Mutating an antibody Fv against a KEOPS Pcc1-like subunit

The target was the KEOPS complex Pcc1-like subunit from Thermoprotei.

Target sequence: MGSTEAGSHLEITLELGDEAMARATYRALVAEAVPRLRGVRAYVDLQGRALKLRVEAPDLRALRAASNSLIKLTYLALKVLESLVRGVGGSS

Starting Fv, numbered sequentially along each chain: VH: DVKLVESGGGLVKPGGSLKLSCAASGFTFEYYSMSWVRQTPEKRLEWVAIIRQFTGETYYSDSVKGRFTISRDNAKNTLYLQMSSLKSEDTAMYYCTRNPPAIGLVGYFQYWGQGTSVTVSS VL: DIQMTQSPASLSASVGETVTITCRASGNVNGYLAWYQQKQGKSPQLLVYNTFFLADGVPSRFSGSGSGTQYSLKINSLQPEDFGSYYCQHDNSLPWTFGGGTKLEIK

Predicted starting complex, target first:
């Protein structure tokens, strides 16, 4: 016997450079408004330097769309935070 | 282990006030939205209020809006519910609950305390 | 407001049986539906969230299903520790509302 599971999920773990970076990225993601797709949930959890992202969706198409959106948001947050750390250098 | 412990319930007359507290441990409190849910003597469950992590945004059920205030003290790992203008319909077991670490407003309740009883009676 | 209607209101079953509890919403809840178990004298505990997913530590004999306005909780091979009350709840839109509950009693 096994339950027939409808729905899919994706989990991504990012090990970041330090806990401050991970915490700052976490706070940025929690504050974002993500367009609501039917049946989709996005989660972010923080453990030390690890940022754990989870997306749940009713099917693979919705999972792909929501996962791509979350990854893009995470990348943008990290890029902004990296710029702030290096902003004193101001090259180019 | 996640642990939520409510206190501050009691017997109060209509129109009175009470402040409920919930001590949280076993997780990083400030990372989670927190809610109050109540159960009436008829065993009906009713969501009461939520306060979001970081932003501190609050949302209330219509039955308590304007009378109850949810708040949190992240330094003390404590959730509060200030109740005013209490009515007999507010008689219930009040549960402190933790919401999932979701992006956006999400209203299911992962962990529940044992509850604190509030009775509003003449 | 979306109202949740559970059926049956009470149910008697024997250990080893398979039972199904249903929950109907007055409007589309888009799979944003949770199930809670409440044993007598205890607080509720999350069982299923987002229709399909088991909370941590929940045995695989529990499963959720449904879409739109119709949702079900199935308990395969009922165990003595499974009797108690079960509640569905949506968080599709404010206000978040619970069903009236289903009391599961052992025969």

All structures and binding outcomes here were predicted by computer, and none was measured.

In the first trial, grafting heavy-chain Y31R and light-chain Y49F onto the starting design left its predicted grip on the target about unchanged. In CDR-H1, arginine preserved the tyrosine's packing against target Y26 and L46 and its backbone hydrogen bond to Y26. It added a bond to the L46 backbone but brought a positive charge near target R23. The framework phenylalanine still lay against target E56, without a hydroxyl to bond to it. Gains and losses may have cancelled, and neither mutation was kept.

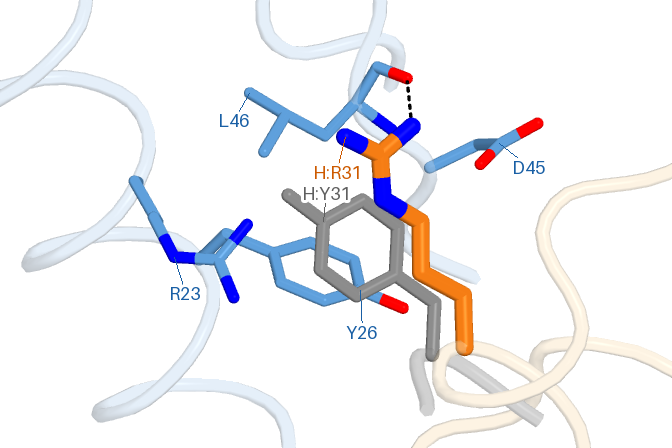
Heavy-chain Y31R, with the old side chain gray, the new one orange, and target R23, Y26, D45 and L46 blue. Only one of the repeated predictions is pictured each time, with dashes for its possible hydrogen bonds; the description keeps to bonds found in a majority of the models.

With heavy-chain V106F and light-chain Y32I, the antibody was predicted to bind far less readily, and the pair was dropped. Both original residues had rested against target R41, and the CDR-L1 tyrosine had also hydrogen-bonded to the target backbone at L37, G39 and V40. The variant could not be placed reliably, so crowding by phenylalanine and loss of the tyrosine's reach were only possible explanations.

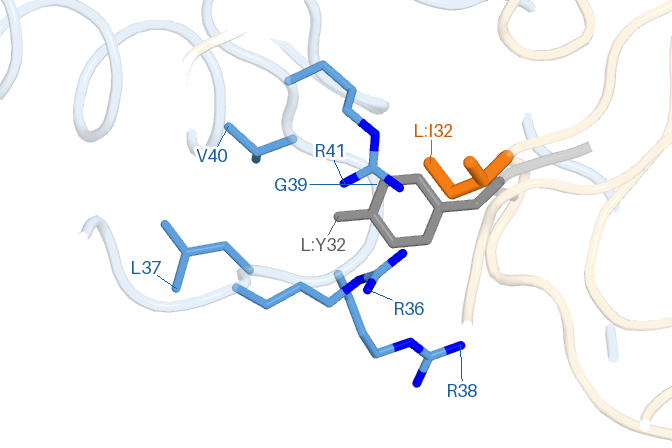
Light-chain Y32I beside target residues R36 to R41.

Predicted binding after heavy-chain R52K/E57K/I103V was weaker, and the parent sequence stood. In CDR-H2, lysine lost the arginine's hydrogen bond to the target V30 backbone, while position 57 made no lasting contact either way. In CDR-H3, valine kept the backbone pairing with target A42 but traded packing against V44 for V34. Either lost contact could have mattered.

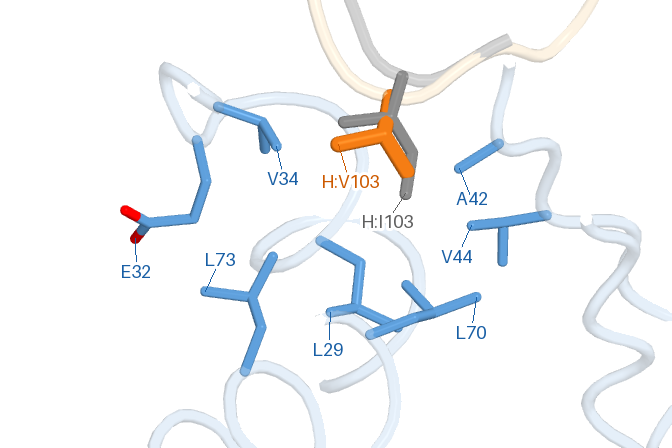
Heavy-chain I103V with target L29, V34, A42 and V44.

In the variant combining heavy-chain E30S with light-chain Y32A/N92G, modelled binding was weaker than in the parent sequence. Alanine gave up the tyrosine's bonds to the target loop, glycine lost a backbone bond to target R36, and light-chain N50 let go of target Y43. Heavy-chain E30 had only grazed target R23, so the light-chain losses seemed the likelier cause. Nothing was carried forward.

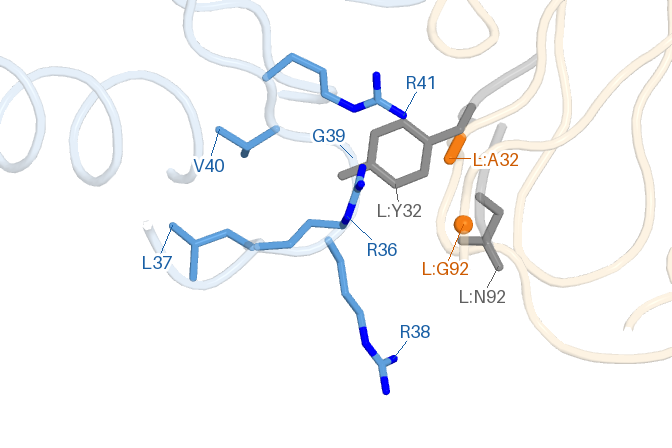
Light-chain Y32A/N92G beside target residues R36 to R41.

Introduced into the parent sequence, heavy-chain A102L/I103V with light-chain N30S produced a large loss in predicted binding and were discarded. Heavy-chain A102 had faced target Y43, between two residues whose backbones paired with the target strand at V44 and A42, and light-chain N30 had paired with the target G39 backbone. Leucine may have been too bulky so near the strand, but there was no trustworthy complex to check.

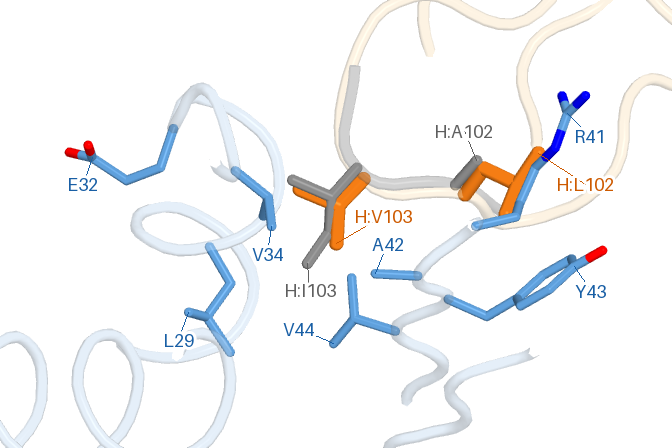
Heavy-chain A102L/I103V with target V34 and R41 to V44.

The prediction for heavy-chain Y31M/I103Y was impaired binding, so the parent sequence remained. Methionine held the old contacts with target Y26 and L46 and added R23. Tyrosine at 103 kept its backbone bond and extended to target L29, V34, Y43 and L70. The wider contacts did not explain the loss, although burying a hydroxyl among mostly nonpolar side chains might have carried a cost.

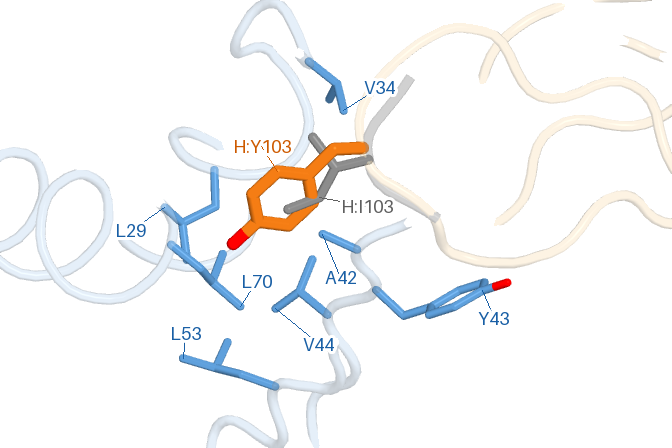
Heavy-chain I103Y among target L29, V34, A42, Y43, V44 and L70.

Grafting on heavy-chain F54P and light-chain N50A greatly loosened the predicted grip, and both were set aside. The CDR-H2 phenylalanine had covered Y26, R27 and V30 on the target helix, and the CDR-L2 asparagine had hydrogen-bonded to target Y43 and E56. Proline removed a broad hydrophobic face and may have distorted its loop, though no dependable binding geometry emerged to confirm this.

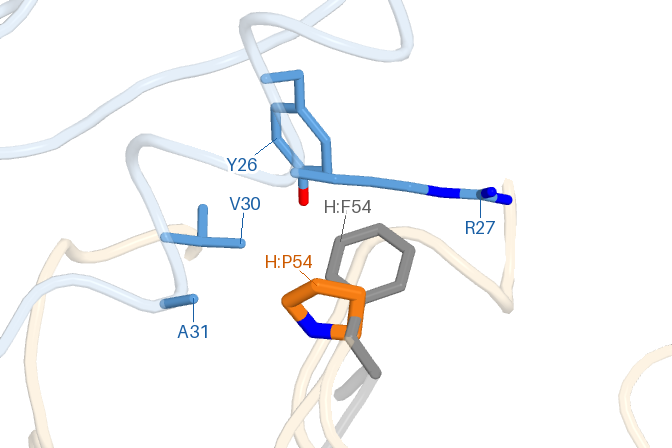
Heavy-chain F54P beside target Y26, R27, V30 and A31.

Carrying heavy-chain A102G/I103V, the antibody was expected to bind about as before. Glycine only brushed target Y43, but valine now lay against it, as well as V34, A42 and V44, with the backbone bond to A42 intact. This stretch of CDR-H3 apparently tolerated smaller side chains, perhaps because its main chain did much of the work. The parent sequence was retained.

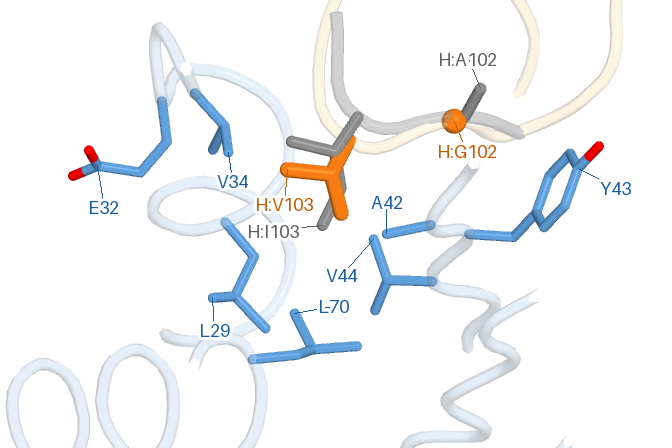
Heavy-chain A102G/I103V with target V34, A42, Y43 and V44.

Computed binding after heavy-chain Y31T/G104T was stronger, and this became the parent sequence. Where glycine had hardly met the target, T104 packed against target L37 and V40 and hydrogen-bonded to the backbone of V40 and A42. Threonine's methyl and hydroxyl seemed well suited to a spot offering both nonpolar side chains and exposed main chain. Since T31 lost contact with target L46, position 104 was the likelier contributor, though it was not tested alone.

The antibody also shifted on the target. Heavy-chain Q53 and I103 reached target Y26 and heavy-chain T55 met target A31, all on the helix, while heavy-chain P100 and Y108 lost their hold on target Y43.

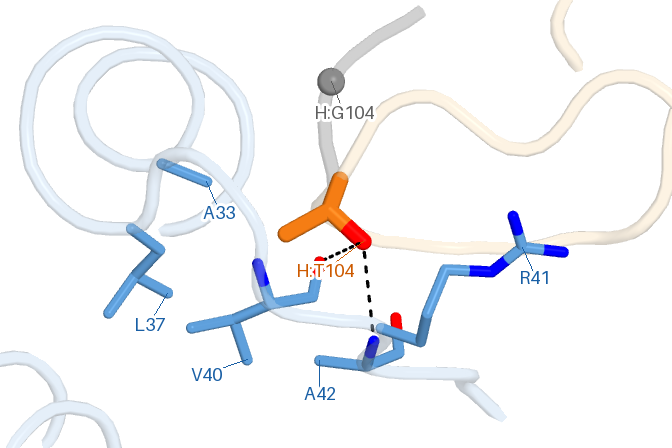
Heavy-chain G104T with target A33, L37, V40, R41 and A42.

In the variant pairing heavy-chain A102S with light-chain Y32F, predicted binding was far weaker than in the parent sequence, and it went no further. One hydroxyl was added beside target Y43 and another removed from the ring lying against target R41. The old contacts did not account for so large an effect, and the new complex was too uncertain to interpret.

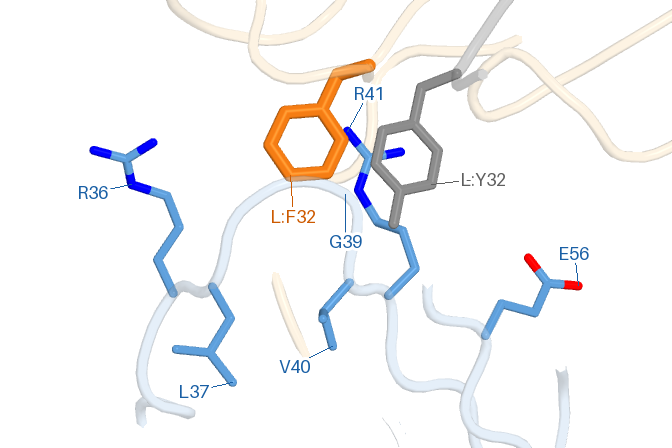
Light-chain Y32F with target L37, G39, V40, R41 and E56.

Introducing heavy-chain A102M/T104I produced a large predicted loss, with no reliable placement, and neither was kept. Methionine put a long side chain where alanine had fitted against target Y43. Isoleucine preserved threonine's branching but was larger and had no hydroxyl to offer the target backbone at V40 and A42. Either might have pushed CDR-H3 off the strand.

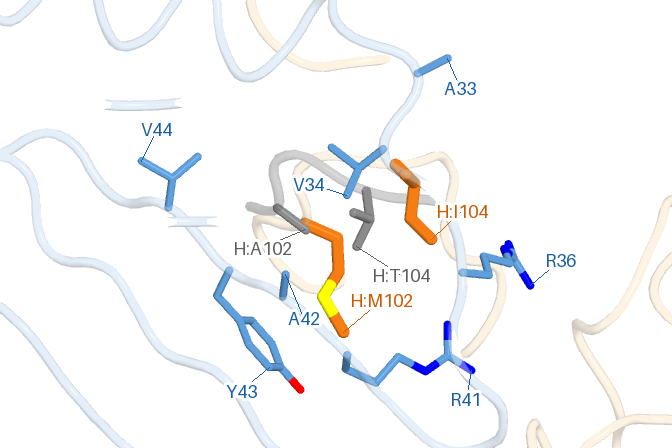
Heavy-chain A102M/T104I with target A33, V34 and R41 to V44.

For heavy-chain F54L/Y108L, the model gave impaired binding, leaving the parent sequence in place. L54 still met target Y26, R27 and V30, while L108 lost the tyrosine's faint contact with target R41 and Y43. The antibody moved, taking heavy-chain I103 away from target Y26 and L29 and breaking the bond from light-chain N50 to target Y43. One or both rings may have helped set its orientation.

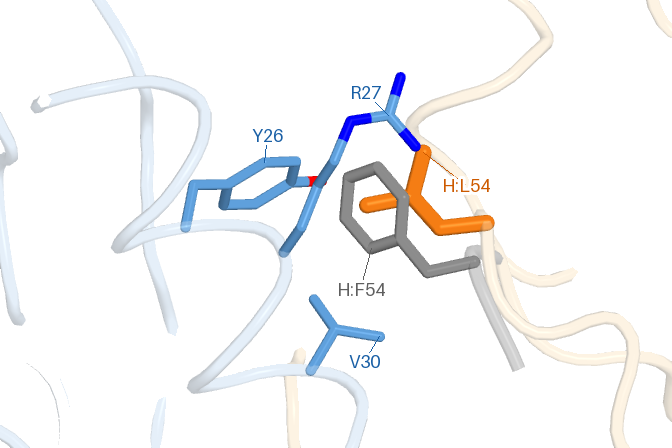
Heavy-chain F54L against target Y26, R27 and V30.

Grafting heavy-chain T31Y/Y108H and light-chain V29I onto the parent sequence improved its predicted grip, and all three were carried forward. The restored tyrosine spanned target R23, Y26 and L46, where threonine had reached only Y26. Histidine's compact ring settled against target Y43, as did heavy-chain P100, and heavy-chain L105 met target V34, although T104 released target V40. Light-chain position 29 had no stable contact before or after, so the heavy-chain packing was the more visible explanation.

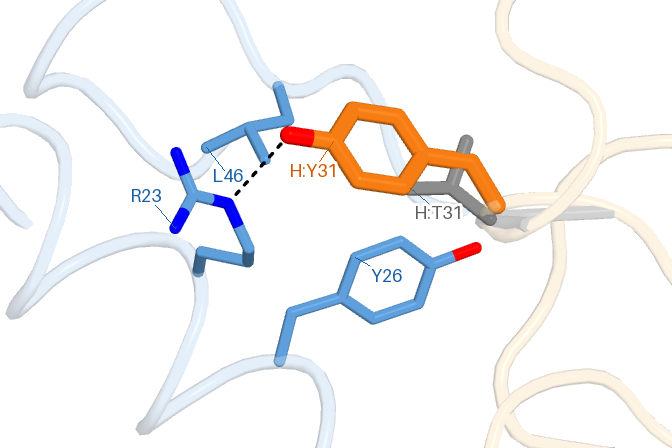
Heavy-chain T31Y with target R23, Y26 and L46.

With heavy-chain I103V/T104G, the antibody was predicted to bind far less readily, and the pair was rejected. Isoleucine had bridged helix and strand, touching target Y26, L29, V30, A33, L37, A42 and V44, whereas valine packed against just V34 and A42. Glycine lost threonine's packing and its bond to the target A42 backbone. The antibody shifted, recovering some of its original light-chain loop contacts but losing those from heavy-chain Q53, T55 and L105 to the helix. Valine had been tolerated earlier alongside A102G, which suggested that I103 and T104 together supported the newer arrangement.

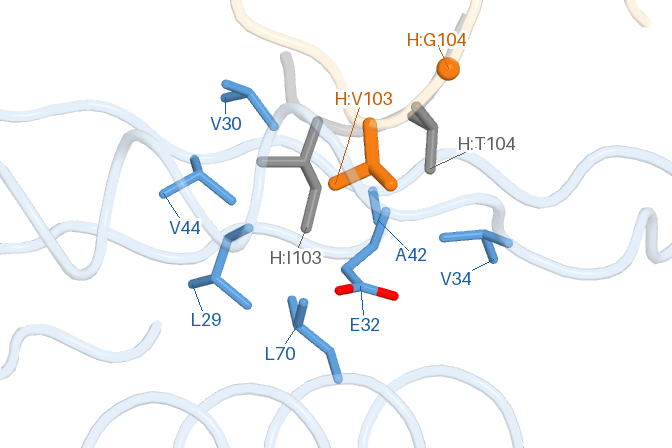
Heavy-chain I103V/T104G with target L29, V30, V34, A42 and V44.

Modelled binding after heavy-chain Y31I/T55K was weaker, and the parent sequence stood. Isoleucine held target Y26 but missed R23 and L46, and lysine gave up threonine's contact with target A31. Heavy-chain P100 and H108 also came off target Y43. The loss plausibly reflected thinner packing at several places.

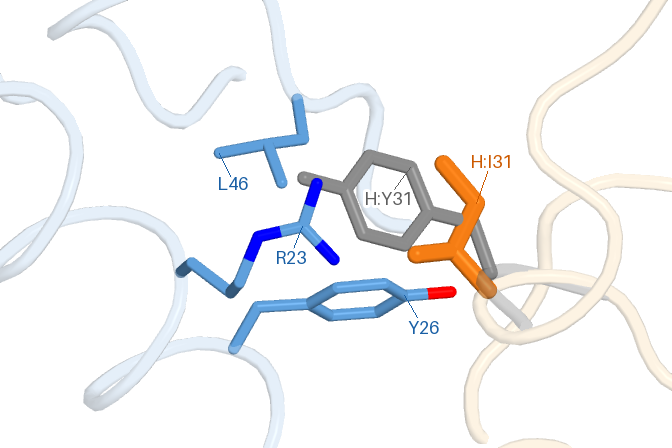
Heavy-chain Y31I with target R23, Y26 and L46.

In the light-chain N50P/F53H variant, predicted binding was stronger than in the parent sequence, and both mutations were adopted. The contacts did not explain this: proline abandoned the hydrogen bonds to target Y43 and E56, and position 53 had no persistent contact before or after. Proline may have steadied CDR-L2, and those bonds were evidently dispensable in this setting.

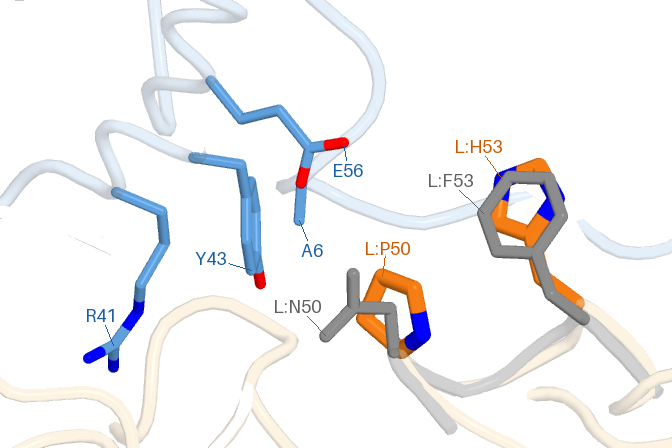
Light-chain N50P/F53H with target A6, R41, Y43 and E56.

Introduced into that parent sequence, light-chain Y32W/D91R produced a large loss in predicted binding and were not retained. In CDR-L3, aspartate had formed a salt bridge with target R41, and arginine put a like charge there instead, while gaining a salt bridge to target E56 and a hydrogen bond to Y43. Tryptophan stayed against target R41 but exchanged A6 for E56 and A57. Charge repulsion was a plausible cause, though the larger ring could have contributed.

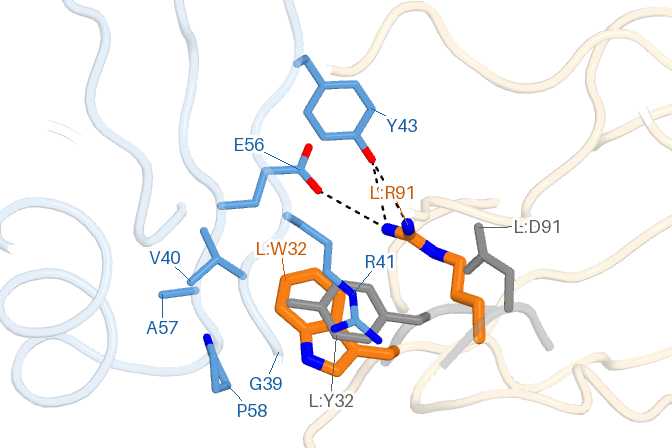
Light-chain Y32W/D91R with target R41, Y43, E56 and A57.

The best design carried heavy-chain G104T/Y108H and light-chain V29I/N50P/F53H. It was predicted to bind far better than the start, with a confidently modelled interface.

Final sequence: VH: DVKLVESGGGLVKPGGSLKLSCAASGFTFEYYSMSWVRQTPEKRLEWVAIIRQFTGETYYSDSVKGRFTISRDNAKNTLYLQMSSLKSEDTAMYYCTRNPPAITLVGHFQYWGQGTSVTVSS VL: DIQMTQSPASLSASVGETVTITCRASGNINGYLAWYQQKQGKSPQLLVYPTFHLADGVPSRFSGSGSGTQYSLKINSLQPEDFGSYYCQHDNSLPWTFGGGTKLEIK

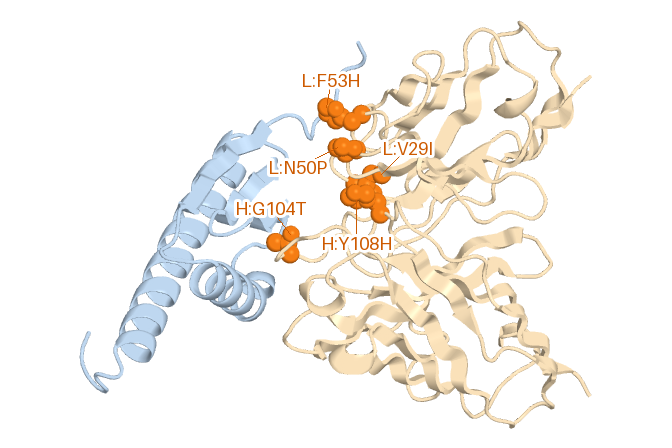
The whole final complex, with the target pale blue, the antibody pale orange and side chains that differ from the start as orange spheres.

The predictions favored a heavy-chain CDR-H3 laid along the target strand, with the backbones of P101 and I103 pairing to target V44 and A42. That loop did best with a small nonpolar residue at 102, isoleucine at 103 between helix and strand, threonine at 104 for both packing and hydrogen bonding, and histidine at 108 against target Y43. On the helix around target Y26, they favored aromatic heavy-chain Y31 and F54, with Q53 and T55 alongside. At target R41, they favored light-chain Y32 and the negative charge of light-chain D91, while light-chain position 50 needed no hydrogen bonds.

They argued against bulk or a hydroxyl at heavy-chain 102, tyrosine at 103, glycine or isoleucine at 104, and replacing heavy-chain F54. Every variant that replaced light-chain Y32 or reversed the charge of D91 also fared poorly. Because the mutations always came in groups, each of these preferences remained an inference.